The binder covered a largely hydrophobic surface of strands and neighboring helices on the target, a putative iron-siderophore ABC transporter ATP-binding protein from Tissierellia. The 63-residue minibinder laid its first strand between two target strands, with its third strand and its helix making further contacts.

Target sequence: MNHLDEPLNNLDMKHSVEIMKTLRRLVDELGKTVGLVVHDINFASCYSDYVVILNNGRIAKEGGVDEIINKEILEDIYKIEFNIQDIKNNRICVYY

Starting binder: MIIAIMLGNGESEAEEPEPIFDEGLGMPIGIFDNDPESEEERIRRVRREQVKLAREYERLLNQ

Modelled complex:
Amino acid sequence: MNHLDEPLNNLDMKHSVEIMKTLRRLVDELGKTVGLVVHDINFASCYSDYVVILNNGRIAKEGGVDEIINKEILEDIYKIEFNIQDIKNNRICVYY
Amino acid sequence: MIIAIMLGNGESEAEEPEPIFDEGLGMPIGIFDNDPESEEERIRRVRREQVKLAREYERLLNQ
């Protein structure tokens, strides 16, 4: 059975957002540095300070979040069209 | 693979928290103290360690 868990995807999204917010507070309030792998560029855009994009084990691009969340950069990396929208103090990457 | 890094100010009074395994994200979360080093050196260290954690986690899941 290869069909994986649409109901769990909804729970994963809620937990993912809660975890990202908790980590952001840990960083902001306690001064720690946090590293994690994310599967959605929008989690990196909304919550991180620095982004590393790896392709085949090599760094394709890295930099501060404001530098990396950029139409031209993301289109070059992912080879699809991107549009960057500013919504409620977040830059949201839309890719059609 | 996308590594997100959140950079704190280096002044921590808290105890070392336990690593967090989050089923929603599927990868371990690295929590690091700020060593006396440049920001670029810290980013490089955190990136290296996070890759190691991710690879070890994947190895354990494949047992």

All structures and binding outcomes here were computed, and none came from an assay. Each step was built on and compared with the reference, the best design up to that point. Replaced residues are always the binder's, and the residues they touch are the target's.

## Step 1: First strand and adjoining loop

In Ile2Gln + Met6Ser + Gly8Ala, Ile2 had rested against Val38 and Ile41, Met6 had nestled among Met20, Leu23, Arg24, Val27 and Tyr47, and Gly8 had bonded to the Lys32 backbone. The predicted binding verdict was strongly unfavorable. No reliable complex emerged, probably because two hydrophobic anchors became polar, though their shares could not be separated.

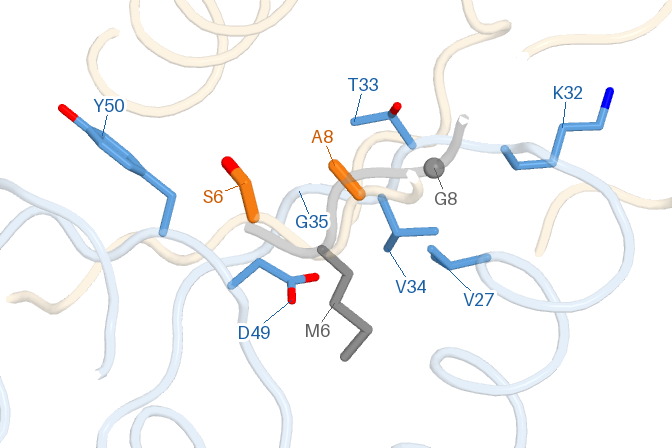
Met6Ser and Gly8Ala near target Val27, Lys32, Val34 and Tyr50, with old side chains gray, new ones orange and target residues blue. Only one of the repeated predictions is pictured each time, with dashes for its possible hydrogen bonds; a bond that most other predictions lack is treated as absent in the text.

## Step 2: First and third strands

Leu7Phe + Phe32Ile changed residues that had touched Asp49 and Thr33, respectively. As a result, predicted affinity was lost. Phe7 reached Thr33 and Tyr50 as well, but Ile32 only grazed Thr33, and the binder's third strand lost its backbone bonds to Thr33 and Gly35. Weaker strand pairing may have outweighed the added packing.

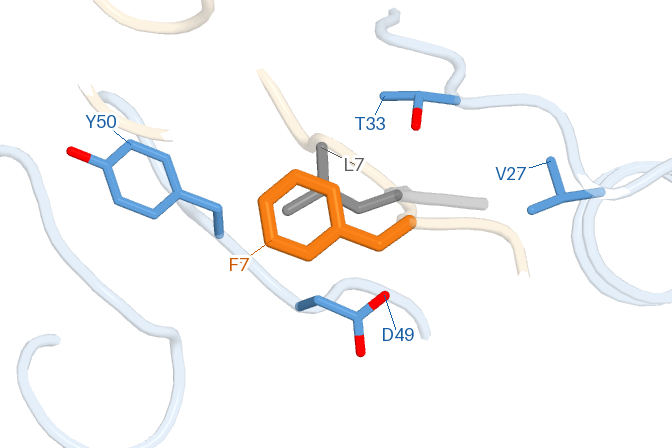
Leu7Phe with target Val27, Thr33, Asp49 and Tyr50.

## Step 3: N-terminus, loop and third strand

In Met1Ala + Glu23Pro + Phe32Ile, Met1 had lain against Val37 and Leu54, Glu23 had no lasting contact, and Phe32 had covered Thr33. Applied to this binder, the set was predicted to be highly detrimental. The binder could not be placed with confidence, plausibly because two packing side chains shrank together.

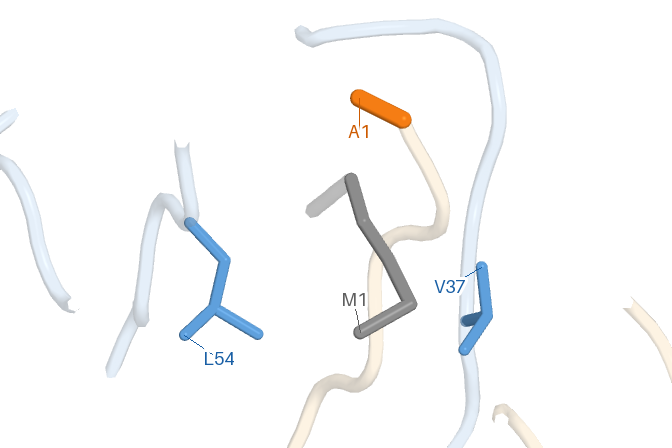
Met1Ala, laid onto the reference's pose, with target Val37 and Leu54.

## Step 4: Positions 3, 6 and 33

Ile3Leu + Met6Asp + Asp33Gln altered Ile3's contact with Leu54, Met6's seat among the target helices and Asp33's salt bridge to Lys32. The computed verdict was strongly unfavorable, and the binding mode was uncertain. A charge in Met6's mostly hydrophobic pocket was the likeliest cause, although it was not tested alone.

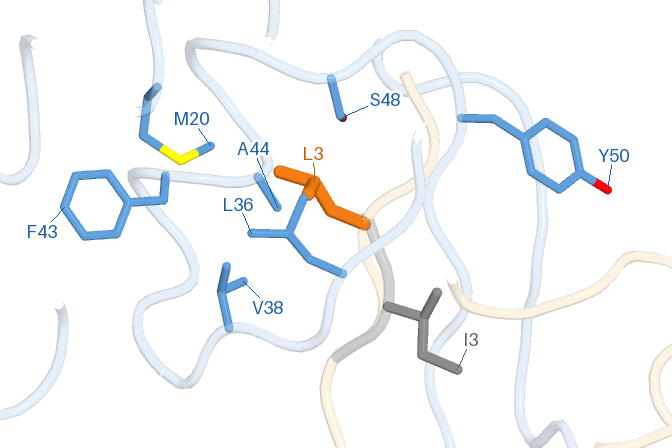
Ile3Leu with target Met20, Leu36, Val38, Phe43 and Ala44.

## Step 5: Positions 4, 31 and 46

In Ala4Glu + Ile31Gln + Val46Ala, Ala4 had fitted against Val38 and Ala44, Ile31 had met Leu26 and Lys32, and Val46 had brushed Thr33 and Gly35. Much predicted affinity was lost as a result. No dependable pose was found, and the snug, nonpolar site around Ala4 probably had little room for glutamate.

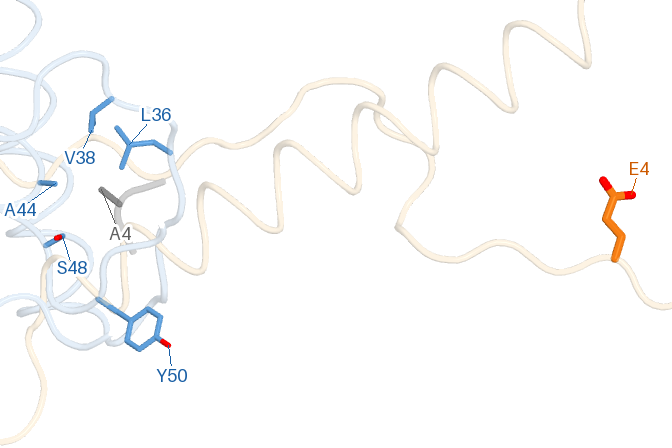
Ala4Glu, laid onto the reference's pose, with target Leu36, Val38 and Ala44.

## Step 6: Loop, second strand and helix

Ala14Trp + Asp22Phe + Gln50Trp replaced residues that had touched Leu30, Ile19, and Gly35 and Leu36, respectively. The combination was predicted to be detrimental to binding. Trp50 kept its partners and added a hydrogen bond to the Gly35 backbone, but Trp14 lost Leu30 and Phe22 only skimmed Leu23. The large rings apparently fitted poorly at those two sites.

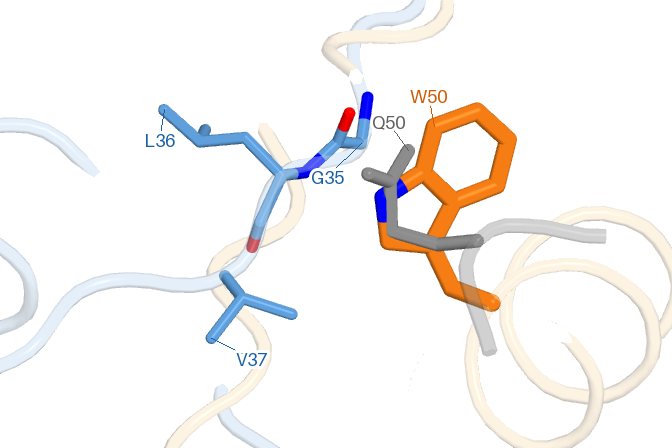
Gln50Trp with target Gly35, Leu36 and Val37.

## Step 7: Second strand and helix

In Glu18Ile + Gln50Met, Glu18 had no persistent partner, while Gln50 had sat against Gly35 and Leu36. The predicted verdict was favorable, and the pair entered the reference. Met50 kept the same neighbors, Ile18 lightly touched Leu26 and Lys32, and binder Pro28 gained a backbone bond to target Val37. A flexible, nonpolar methionine may have suited this patch better than an amide.

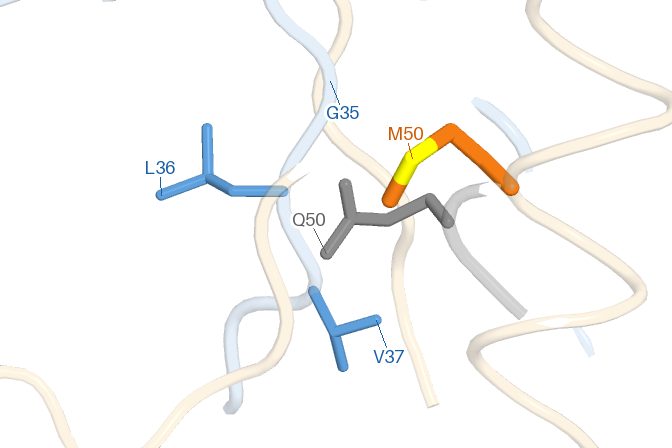
Gln50Met with target Gly35, Leu36 and Val37.

## Step 8: Loop and third strand

In Glu23Pro + Gly30Met, Glu23 had been free of the target and Gly30 had paired with the Gly35 backbone. Predicted affinity was gained, and both replacements were kept. Neither side chain added a contact, but binder Leu25 reached target His15 and binder Gly26 bonded to target His39. Proline may have stiffened the loop, and methionine generally favors a strand more than glycine does.

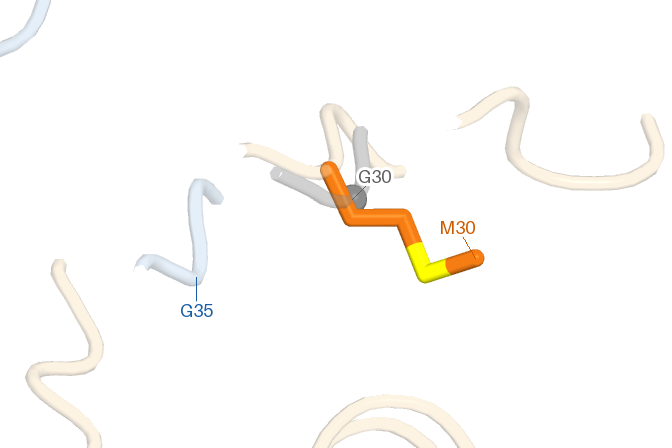
Gly30Met with target Gly35.

## Step 9: Positions 5, 9 and 33

In Ile5Leu + Asn9Glu + Asp33Pro, Ile5 had leaned on Tyr50, Asn9 had grazed Gly31, and Asp33 had formed a salt bridge with Lys32. The set was predicted to be beneficial and was carried forward. Leu5 and Glu9 behaved like their predecessors. Pro33 gave up the salt bridge, but binder Glu15 formed one with Lys32 instead, which may have compensated. The contacts did not clearly explain the gain.

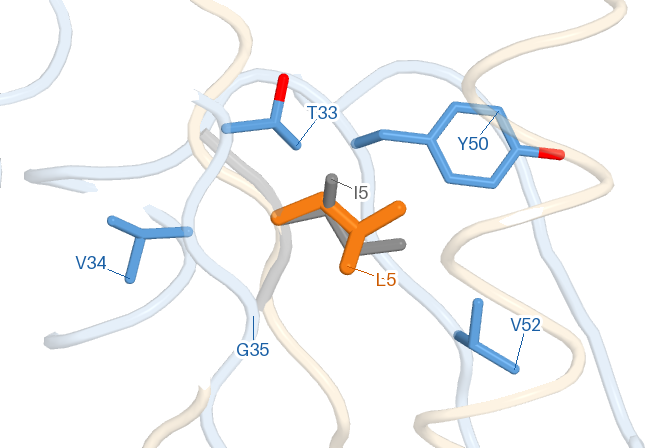
Ile5Leu with target Thr33, Val34, Gly35, Tyr50 and Val52.

## Step 10: First and second strands

In Leu5Met + Asp22Leu, Leu5 had rested on Tyr50, and Asp22 by then had a hydrogen bond to His15. The computed verdict was neutral, so the reference stood. Met5 preserved the contact, Leu22 turned to Ile19, and binder Glu15 lost its salt bridge. Gains and losses seemed to cancel.

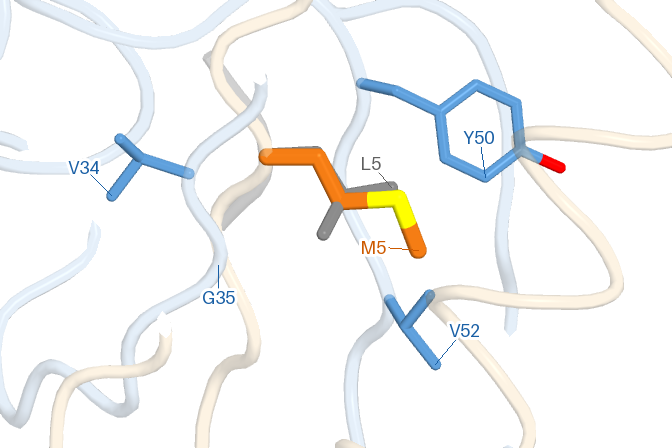
Leu5Met with target Val34, Gly35, Tyr50 and Val52.

## Step 11: Positions 3 and 29

Ile3Lys + Ile29Leu changed Ile3, which had lain against Val52 and Leu54, and Ile29, which had met Leu23 and Leu36. Predicted affinity fell sharply, and no trustworthy arrangement remained. Lysine among hydrophobic neighbors was the obvious suspect. However, the conservative Ile3Leu had also been part of a poor variant, so isoleucine's branched shape may have mattered too.

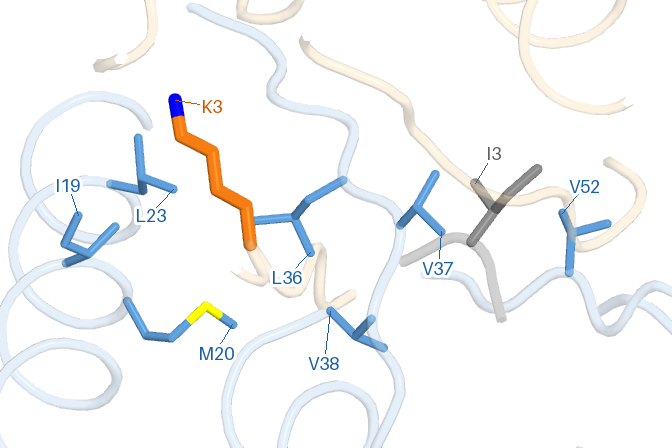
Ile3Lys, laid onto the reference's pose, with target Leu23, Leu36, Val37, Val38 and Val52.

## Step 12: Positions 22, 24 and 57

In Asp22Leu + Gly24Asp + Tyr57Phe, Asp22 had bonded to His15, while Gly24 and Tyr57 had only brushed Asp12 and His39, respectively. The set was predicted to be neutral for binding and was not kept. Leu22 again exchanged His15 for Ile19, apparently an even trade, and the other two remained peripheral.

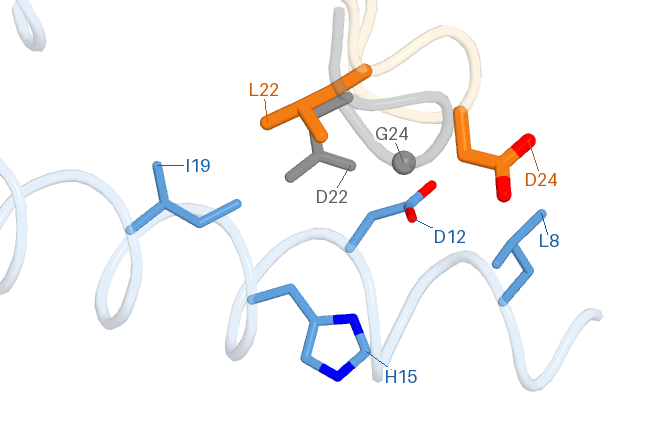
Asp22Leu and Gly24Asp with target Leu8, Asp12, His15 and Ile19.

## Step 13: Positions 3, 4 and 9

In Ile3Glu + Ala4Ile + Glu9Gln, Ile3 had paired with the Val52 backbone, Ala4 had paired with Leu36 and touched Ala44, and Glu9 had skimmed Gly31. The predicted verdict was strongly unfavorable. The strand appeared to slip by one residue: Glu3 now paired with Val38 and bonded to Asp40 and Tyr78, while Ile4 took over Val52 and Leu54. Binder Met6 lost target Met20. The shift probably spared the charge and the larger side chain a poor fit, at the expense of the original anchors.

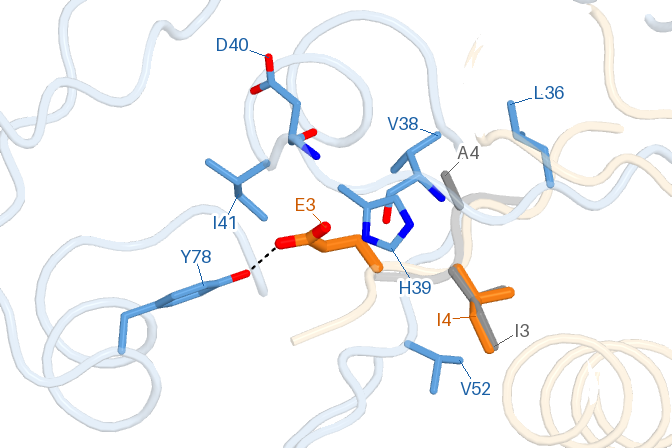
Ile3Glu and Ala4Ile with target Leu36, Val38, Asp40, Val52 and Tyr78.

## Step 14: Loop and helix

In Asn34Leu + Arg47Met, Asn34 had hydrogen-bonded to Gly31 and Thr33, and Arg47 had lain along Val52 and Ile59 with a salt bridge to Glu62. Predicted affinity was lost as a result. Leu34 still touched Gly31, and Met47 still touched Val52 and Glu62, but the polar bonds were gone. Packing alone apparently could not replace them.

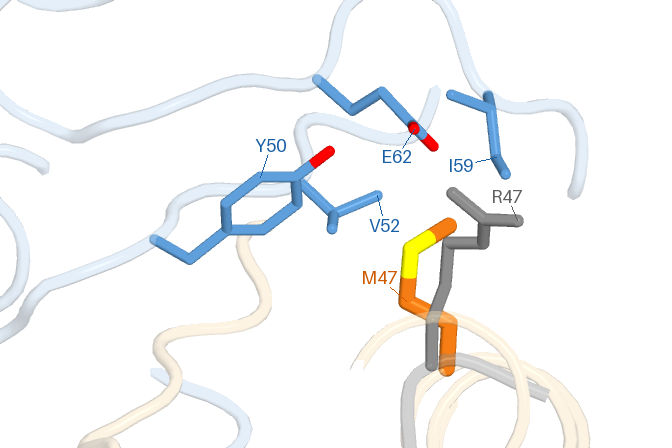
Arg47Met with target Tyr50, Val52, Ile59 and Glu62.

## Step 15: Positions 2 and 30

In Ile2Tyr + Met30Trp, Ile2 had sat against Val38 and Ile41, and Met30 had met Gly35 through its backbone. The pair was predicted to be detrimental. Tyr2 added His39, Asp40, Ile53 and a hydrogen bond to Tyr78, and Trp30 kept the backbone bond. Elsewhere, binder Ala4 lost target Ala44 and binder Glu15 lost target Lys32, so the extra bulk may have disturbed the fit.

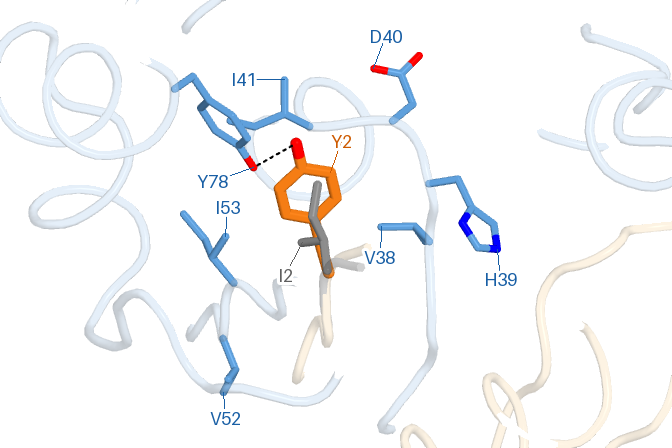
Ile2Tyr with target Val38, His39, Asp40, Ile41, Ile53 and Tyr78.

## Step 16: Positions 19, 22 and 51

In Pro19Tyr + Asp22Leu + Val51Leu, Pro19 had no regular contact, Asp22 had bonded to His15, and Val51 had just reached Leu54 and Ile59. The computed verdict was favorable, and all three were adopted. Leu51 settled against both residues, Leu22 met Ile19, and Tyr19 stayed clear of the target. Because Asp22Leu had appeared in two neutral variants, the longer reach of Leu51 was a plausible cause, though Tyr19 may have helped the binder's fold.

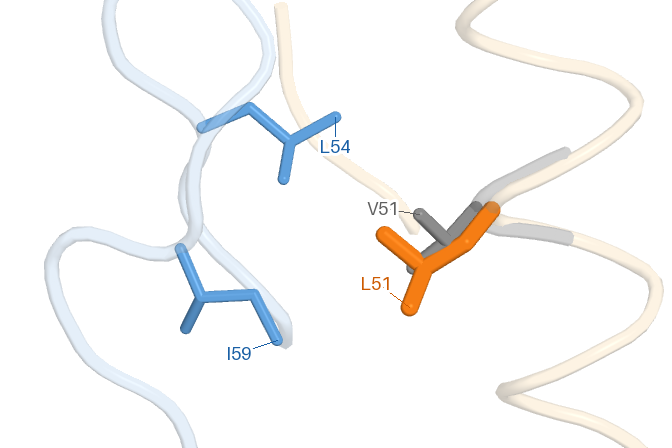
Val51Leu with target Leu54 and Ile59.

## The resulting design

The best design combined the replacements from steps 7, 8, 9 and 16. It was predicted to bind far better than the start, with a confidently modelled interface.

Final binder: MIIALMLGEGESEAEEPIYIFLPGLGMPIMIFPNDPESEEERIRRVRREMLKLAREYERLLNQ

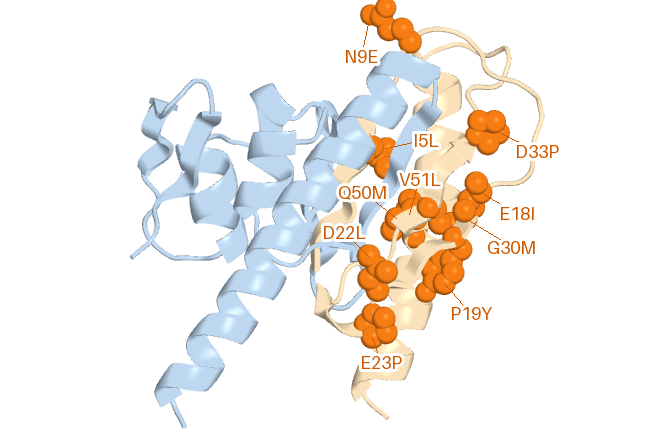
The whole final complex, with the target pale blue, the binder pale orange and side chains that differ from the start as orange spheres.

## What the predictions favored

The predictions favored a hydrophobic first strand held in register between target Lys32–Val38 and Asp49–Leu54. On the binder, that meant methionine at 1, isoleucine at 2 and 3, a small alanine at 4, a medium aliphatic side chain at 5, and methionine at 6 reaching toward target Met20, Leu23 and Val27. They also favored a well-paired third strand carrying Ile29, Met30, Ile31 and Phe32.

Around that core, the better models had binder Met50 against target Gly35 and Leu36, and binder Leu51 against target Leu54 and Ile59. Polar groups suited the rim, with binder Asn34 bonding to target Thr33, binder Arg47 to target Glu62, and a binder acid to target Lys32.

The predictions disfavored polar or charged side chains at binder positions 2, 3, 4 and 6, the loss of those rim bonds, and bulky aromatics that added local contacts while others were lost. Every replacement was tested in combination, so these preferences remain inferences.